# A nanobody interface with the ribonuclease VapC

## Sequences and site

Target, the bacterial ribonuclease VapC: MNDYVLDTSALLAYIENEEGAEEVETLLVNALEDTNTIYISTVTAIEILYISIKEQGNAVAEDRLKLIEDLPLFQEPLSKELIRIVGEIKASKAMSFADACIAGLAKFRNAVLVHKDPEFEQIEEEVKQFKLKYKKNR

Starting binder, a 114-residue nanobody (VHH): QVQLVETGGGLVQPGGSLRLSCTASGFTLSSYTTTWYRQAPGKQRELVAVIFSVGGKTNYTDSVRGRFTISRDNTKNMVYLQMNSLKPEDTAVYYCNVFSRGSWGQGTQVTVSS

Folding the sequences together gives this model.
């Protein structure tokens, strides 16, 4: 039995029915069956909000926050326990602050990080990963 | 003031069909992920089917896939579980639930017996 962290890209893949959506849906079903726990960082909720505002407007963004609350996900705030973990990742890896927070949560919870973002390849030795399907570009 | 009520259970022979209904008062079901669970005597509740609020996508536990269909009628504010090809192992009390609301009703008994 594994616990999971959904990166922003993974949650968007589900919400927008992109490639990888089916894999995320399977995890959501397993969470409803109590066979795993799925976490997201509050940073992911923030990213979903501003991406949605910019691309589709405030009404869609608010609907997506309600959707996130409807799903079997546990939202984790940035806590004191995460300061050292996230800070060390950000200092040693070339990734955004948001991605460092998300990777740090996965490390803290010993959870599998679910994503479509190659930036997380930098931390494969420290965090187990589930890379969602995506189309390869030329 | 939120209430979910399950109906439609009964006694049926193996191979038969039943349609369960979940009705809601106090909120709109289509805004929420709705699930059917079942509980046989002496066992834990287990997921049967889900209809997600996103796009109305559905999913099923393996033991019922291809035999049961979850659906929603937004004009009646109802969710259904159509159960076909029923087997004795489907015997249980069936509950509908909205994940974010967490309340359980009395359920509806389904008994599959010769």
């Amino acid at each position: 039995m594994n616990d999971y962290v959904l990166d922003t890209s993974a949650l968007l893949a589900y919400i927008e029915n992109e490639e990888g959506a089916e894999e995320v849906e399977t995890l959501l079903v397993n969470a409803l069956e109590d066979t795993n726990t799925i976490y997201i960082s509050t940073v992911t909720a923030i990213e979903i909000l501003y991406i949605s505002i910019k691309e589709q407007g405030n009404a869609v963004a608010e609907d997506r926050l309600k959707l996130i609350e409807d799903l079997p996900l546990f939202q984790e705030p940035l806590s004191k326990e995460l300061i050292r973990i996230v800070g060390e990742i950000k200092a040693s890896k070339a990734m955004s602050f948001a991605d460092a927070c998300i990777a740090g949560l996965a490390k803290f919870r010993n959870a599998v990080l679910v994503h479509k973002d190659p930036e997380f390849e930098q931390i494969e030795e420290e965090v187990k990963q589930f890379k969602l399907k995506y189309k390869k570009n030329r | 003031q939120v209430q979910l009520v399950e109906t439609g259970g009964g006694l049926v022979q193996p191979g038969g069909s039943l349609r369960l209904s979940c009705t809601a008062s106090g909120f709109t079901l289509s805004s929420y992920t709705t699930t059917w669970y079942r509980q046989a005597p002496g066992k834990q509740r287990e997921l049967v089917a889900v209809i997600f609020s996103v796009g109305g996508k559905t999913n099923y536990t393996d033991s019922v896939r291809g035999r049961f269909t979850i659906s929603r009628d937004n004009t009646k504010n109802m969710v259904y579980l159509q159960m076909n090809s029923l087997k004795p192992e489907d015997t249980a009390v069936y509950y509908c639930n909205v994940f974010s609301r967490g309340s359980w009703g009395q359920g509806t008994q389904v008994t599959v017996s010769s």

The site was largely helical. Target residues Y14, L28, V29, L32 and L67, with the loop residues L71 and P72, offered a hydrophobic surface, accompanied by acidic residues including E22, E25, E69 and D70. The starting binder laid F52 and F99 on this surface and made hydrogen bonds through residues including T33, K57 and N59.

Residues are numbered sequentially along each chain, not by an antibody scheme. Each design was built from and compared with the current lead, the best sequence up to that point. All structures and binding effects were computed, and none was measured.

## The CDR loops across the site

Once F52Y, K57R, F99M and S100T were introduced, the nanobody was predicted to bind far more weakly. Previously, F52 had rested on target L28, V29, L32 and L71, and F99 on target L32, L71 and P72. K57 had hydrogen-bonded to target N17, while S100 only grazed the surface. The variant could not be placed reliably on the target. Altering both phenylalanines may have disturbed the hydrophobic contact, but no single change could be blamed, and the starting sequence remained the lead.

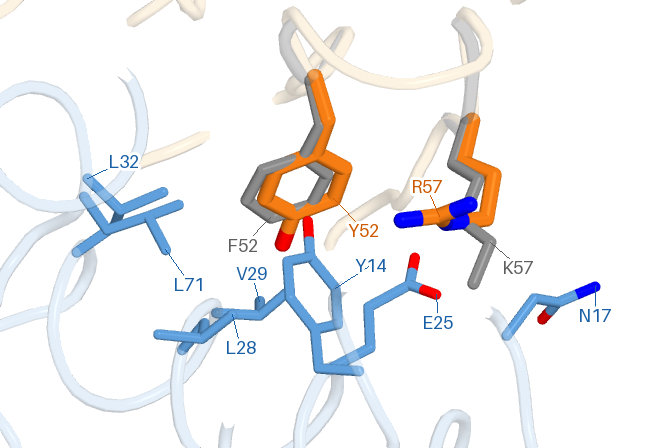
F52Y and K57R overlaid on the earlier pose near target Y14, N17, E25, L28, V29, L32 and L71, with old side chains gray, new ones orange and target residues blue. Only one of the repeated predictions is pictured each time, with dashes for its possible hydrogen bonds; only those that persist from model to model count as bonds in the text.

When Y32R, T33F, V54I and N59R were introduced, predicted binding improved. In CDR1, R32 formed a salt bridge with target D70, which the tyrosine had scarcely reached. F33 gave up the threonine's hydrogen bonds to D70 and settled against target L28, L32, L71 and P72. In CDR2, I54 lay on target I15 and L67, where valine had met Y14 and L67. R59 replaced the asparagine's hydrogen bond to target E25 with a salt bridge, kept contact with V29, and hydrogen-bonded to T26 and the E22 backbone.

Elsewhere, binder F52 and S53 engaged target Y14, and binder L47 took over from T35, Y37 and V50 at target L32. Pairing arginines with acids and an aromatic ring with leucines plausibly explained the gain, although the contributions were not separated. All four changes were carried forward.

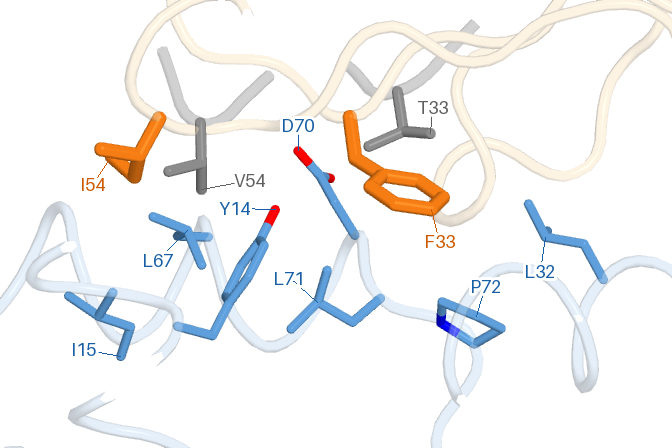
T33F and V54I with target Y14, I15, L32, L67, D70, L71 and P72.

## Around target D70 and P72

With R32S introduced, the predicted affinity fell sharply. The salt bridge to target D70 had depended on a long, positively charged side chain, and serine is short and neutral. No dependable pose emerged, suggesting that the arginine helped to anchor CDR1. The lead kept R32.

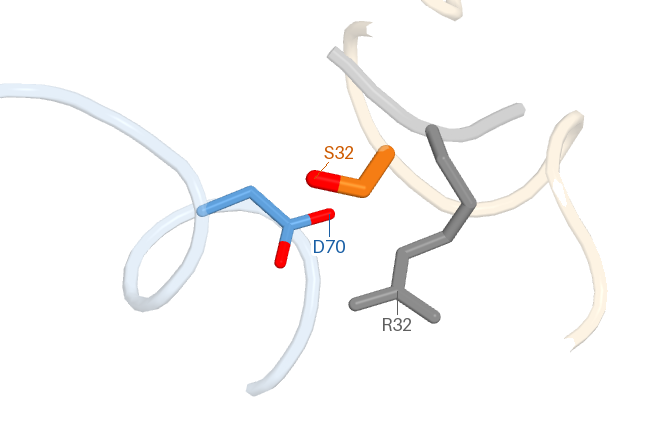
R32S overlaid on the earlier pose beside target D70.

Once F99R was introduced in CDR3, the nanobody became a tighter binder in the prediction. The phenylalanine had contacted target D70, L71 and P72; arginine retained D70 and P72, while binder I54 gained contact with target Y14. R99 formed no salt bridge, so its contacts alone did not explain the improvement. A positive charge may simply have suited the neighbourhood of target E69 and D70. This design became the current lead.

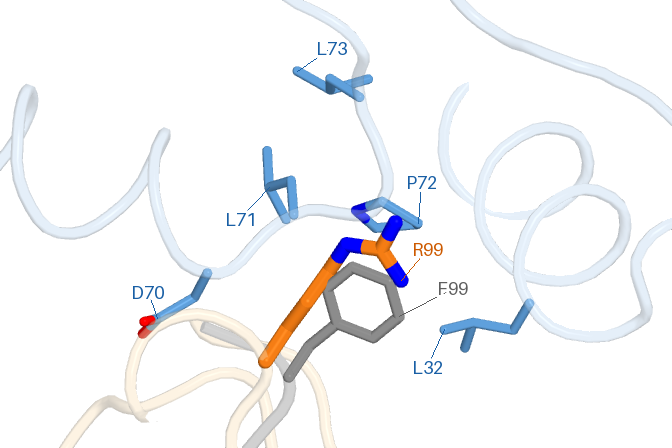
F99R with target L32, D70, L71, P72 and L73.

When F33Y was introduced, binding was predicted to weaken greatly. F33 had sat against target L32, L71 and P72, whereas the tyrosine variant yielded no trustworthy complex. The added hydroxyl may have been too bulky for this spot, or may have lacked a polar partner to compensate for its burial. Phenylalanine was retained.

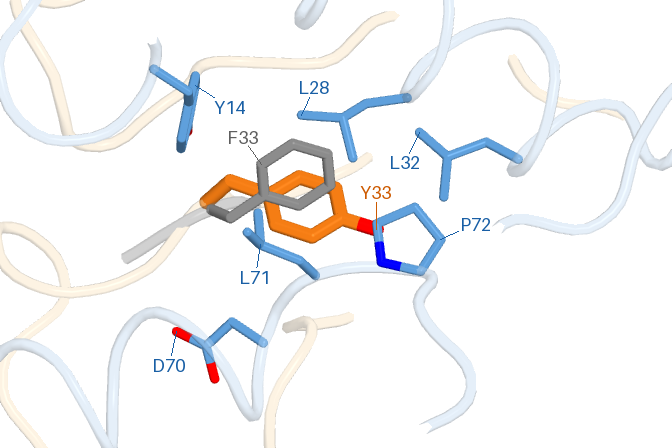
F33Y overlaid on the earlier pose among target Y14, L28, L32, D70, L71 and P72.

## The acidic flanks

With R59S introduced, the computed affinity dropped steeply. Arginine had spanned target E22, E25, T26 and V29, combining a salt bridge, hydrogen bonds and packing. Serine only brushed V29, and binder K57 also stopped packing against target E25. Reach and charge both seemed useful along this helix, and R59 stayed.

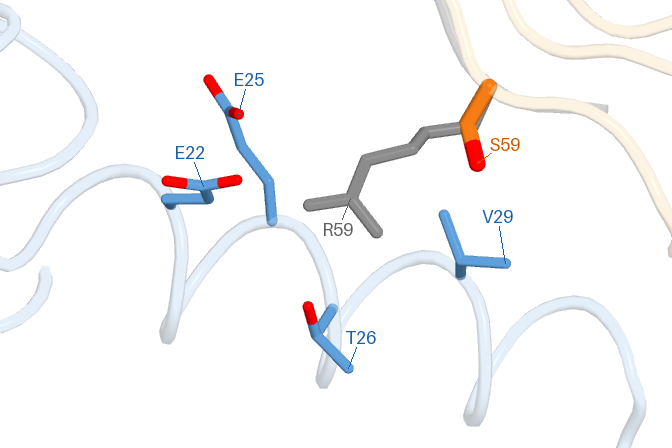
R59S with target E22, E25, T26 and V29.

Once R32Y restored the original tyrosine, the nanobody became a weaker predicted binder. The ring lay against target D70 but could not replace the salt bridge. Binder F33 and S100 gained backbone hydrogen bonds with D70, yet S53 lost its hydrogen bonds to target Y14, and L47 left target L32. Tyrosine was less damaging than serine, perhaps because it preserved some contact, but the lead kept arginine.

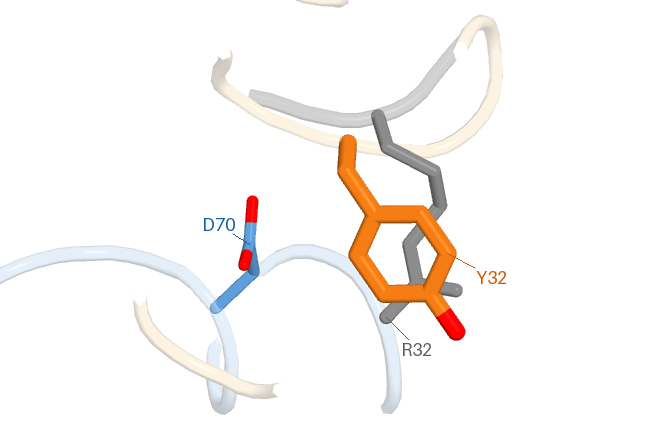
R32Y beside target D70.

When K57T was introduced in CDR2, modelled binding weakened. Lysine had hydrogen-bonded to target N17 and formed a salt bridge with E25. Threonine still touched E25 but supplied neither polar interaction, and the backbone hydrogen bond between binder S53 and target Y14 disappeared. This position too appeared to prefer a long, basic side chain, so the change was discarded.

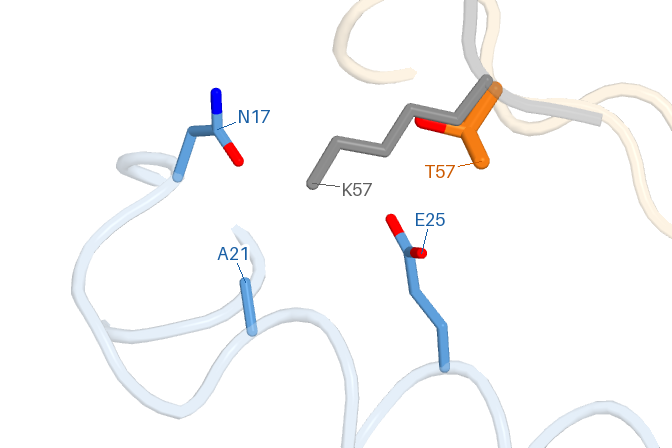
K57T with target N17, A21 and E25.

## The hydrophobic patch and its rim

With F33T introduced, the predicted affinity fell. In place of the ring's packing on target L32, L71 and P72, threonine made only glancing contact with D70 and L71, without recovering the hydrogen bonds it had made in the starting design. Binder F52 moved from target Y14 toward L32, and S53 lost its hydrogen bonds to Y14. The small side chain probably left the patch underfilled, and the lead was unchanged.

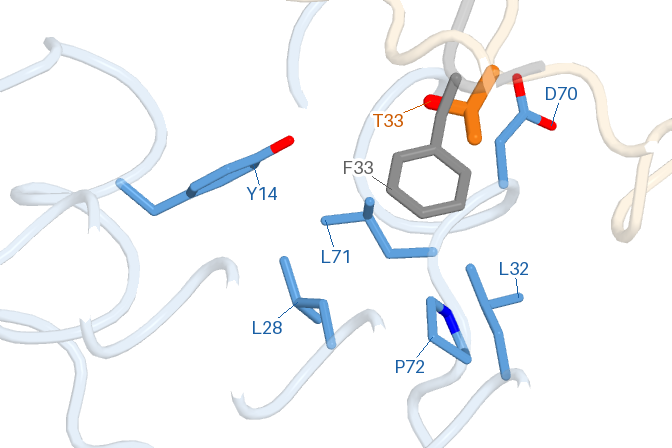
F33T among target Y14, L28, L32, D70, L71 and P72.

Once R32W, F33L, R59K and R99Q were introduced together, the nanobody was expected to bind much more weakly. The changes removed the charge facing target D70, shrank the group on the leucine patch, shortened the basic side chain at target E25 and neutralised the residue beside target P72. No credible pose remained from which to apportion the loss, so even the conservative R59K could not be judged individually. None was kept.

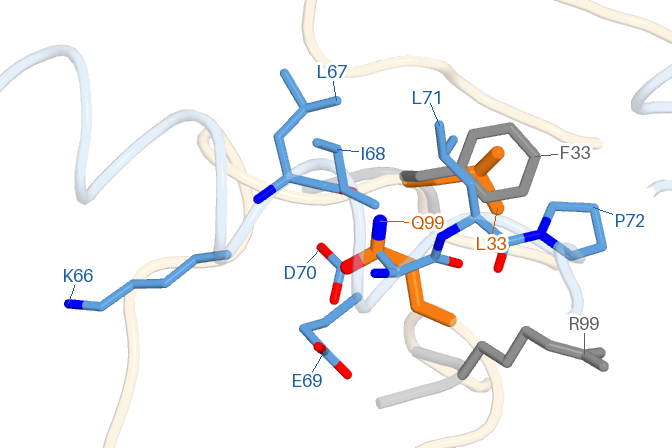
R99Q and F33L overlaid on the earlier pose near target residues K66 to P72.

When F33V was introduced, predicted binding deteriorated markedly. Valine lost the ring's contacts with target L32 and P72 and only skimmed L67, D70 and L71. Binder R32 packed against target D70, but L47 left target L32, and the hydrogen bonds from S53 to target Y14 were again lost. Hydrophobicity alone was apparently insufficient without the size and flat shape of phenylalanine, which stayed in the lead.

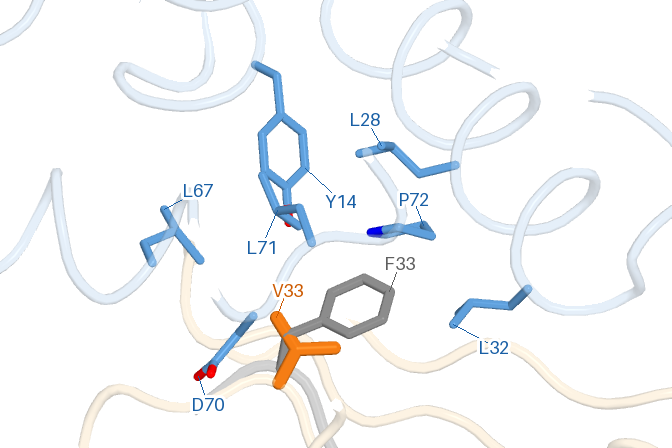
F33V among target Y14, L28, L32, L67, D70, L71 and P72.

With F33Y, F52N, R99V and S100Y introduced, the computed affinity fell a long way, and the binder's position became uncertain. In the lead, F33 had covered the leucine patch, F52 had lain on target Y14, E25 and L28, R99 had met target D70 and P72, and S100 had hydrogen-bonded to D70. Because F33Y had caused a large predicted loss by itself, little could be inferred about the other changes. The design was set aside.

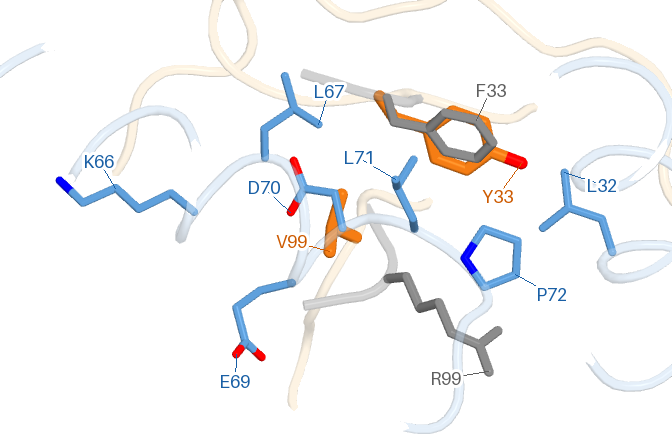
F33Y and R99V overlaid on the earlier pose near target L32, L67, E69, D70, L71 and P72.

## CDR2 and its neighbouring loops

Once K57R was introduced alone, the nanobody was predicted to bind more tightly. Arginine kept the lysine's hydrogen bond to target N17 and salt bridge with E25, and added a salt bridge with E22. Its broad guanidinium group probably allowed it to serve both glutamates. The gain came even though binder R59 relinquished target E25 and I54 lost contact with target Y14. K57R had also been part of the first design, where its company evidently masked any benefit it might have had, or the surroundings did not yet suit it. It now joined the lead.

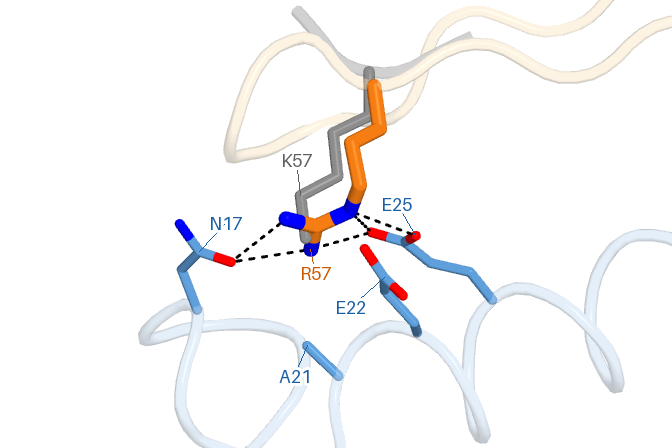
K57R with target N17, A21, E22 and E25.

When F33T was introduced into this new lead, modelled binding weakened greatly. F33 had contacted target L28, L32, D70, L71 and P72, whereas threonine again only grazed D70 and L71. Binder V50, I54 and R59 gained packing contacts, but F52 left target Y14 and S53 lost its hydrogen bonds to it. The arginine at position 57 therefore did not appear to make the ring dispensable, and F33 was kept.

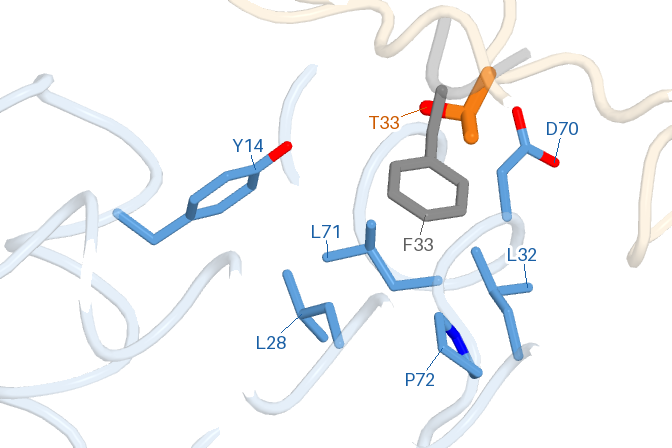
F33T, made in the R57 background, among target Y14, L28, L32, D70, L71 and P72.

With F33T, I54V, R59N and R99F introduced, all returns to starting residues, the predicted affinity fell substantially. T33 traded the ring's packing for a backbone hydrogen bond with target D70. V54 contacted target Y14 and I15 instead of I15, N17 and L67. N59 retained only target V29, and F99 hardly reached target D70. Some starting contacts returned, including those of binder Y37 and V50 with target L32, but S53 separated from target Y14. F33T alone might have accounted for the loss, leaving the value of isoleucine at position 54 unresolved. The lead stood.

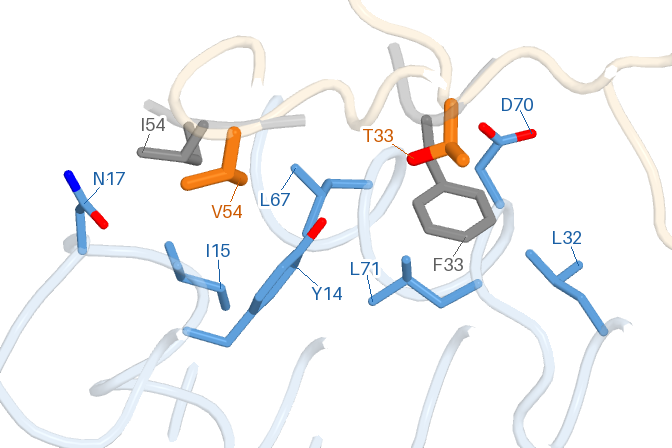
I54V and F33T with target Y14, I15, N17, L32, L67, D70 and L71.

Once F33R, R57I, R59Q and R99L were introduced, the nanobody became a far weaker predicted binder, with no reliable pose. A charged residue replaced the ring on the hydrophobic patch, while neutral residues replaced the arginines facing target N17, E22, E25, T26 and D70. This inverted the chemical match of the lead, a likely cause of the loss, although the changes could not be weighed separately. None was adopted.

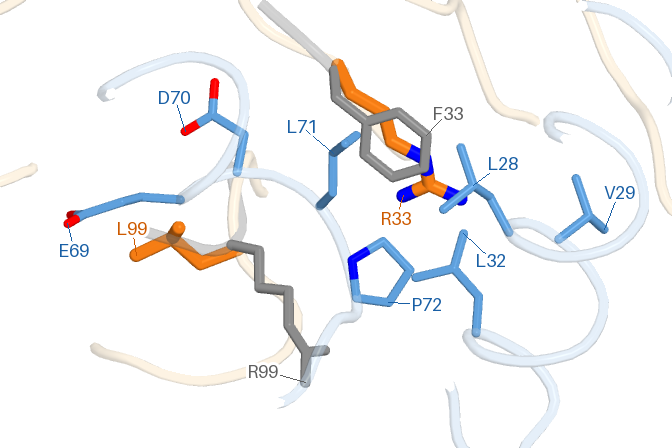
F33R and R99L overlaid on the earlier pose near target L28, V29, L32, E69, D70, L71 and P72.

## The resulting interface

The best design carried Y32R, T33F, V54I, K57R, N59R and F99R. It was predicted to bind far better than the starting nanobody, and its interface was modelled with confidence.

Final sequence: QVQLVETGGGLVQPGGSLRLSCTASGFTLSSRFTTWYRQAPGKQRELVAVIFSIGGRTRYTDSVRGRFTISRDNTKNMVYLQMNSLKPEDTAVYYCNVRSRGSWGQGTQVTVSS

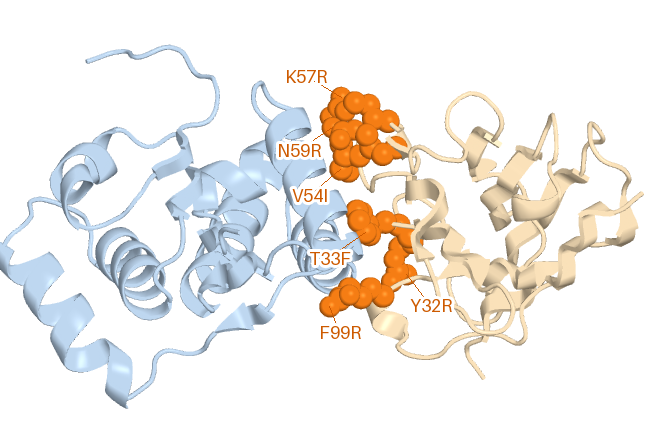
The final complex, with the target pale blue, the binder pale orange and side chains that differ from the start shown as orange spheres.

The predictions favoured an aromatic centre flanked by long, basic side chains. Binder position 33 was best filled by phenylalanine, covering target L28, L32, L71 and P72. On one flank, arginine was preferred at position 32, pairing with target D70, and at position 99, lying against D70 and P72. On the other, it was preferred at position 57, reaching target N17, E22 and E25, and at position 59, hydrogen-bonding to target T26 and the E22 backbone.

Binder F52, S53 and I54 completed the interface around target Y14, I15 and L67, though none was tested alone. Loss of hydrogen bonding between S53 and Y14 repeatedly accompanied weaker predicted binding, making that contact a sensible one to preserve. The predictions argued against small side chains or tyrosine at position 33, and against short or neutral replacements for the basic residues at positions 32, 57 and 59.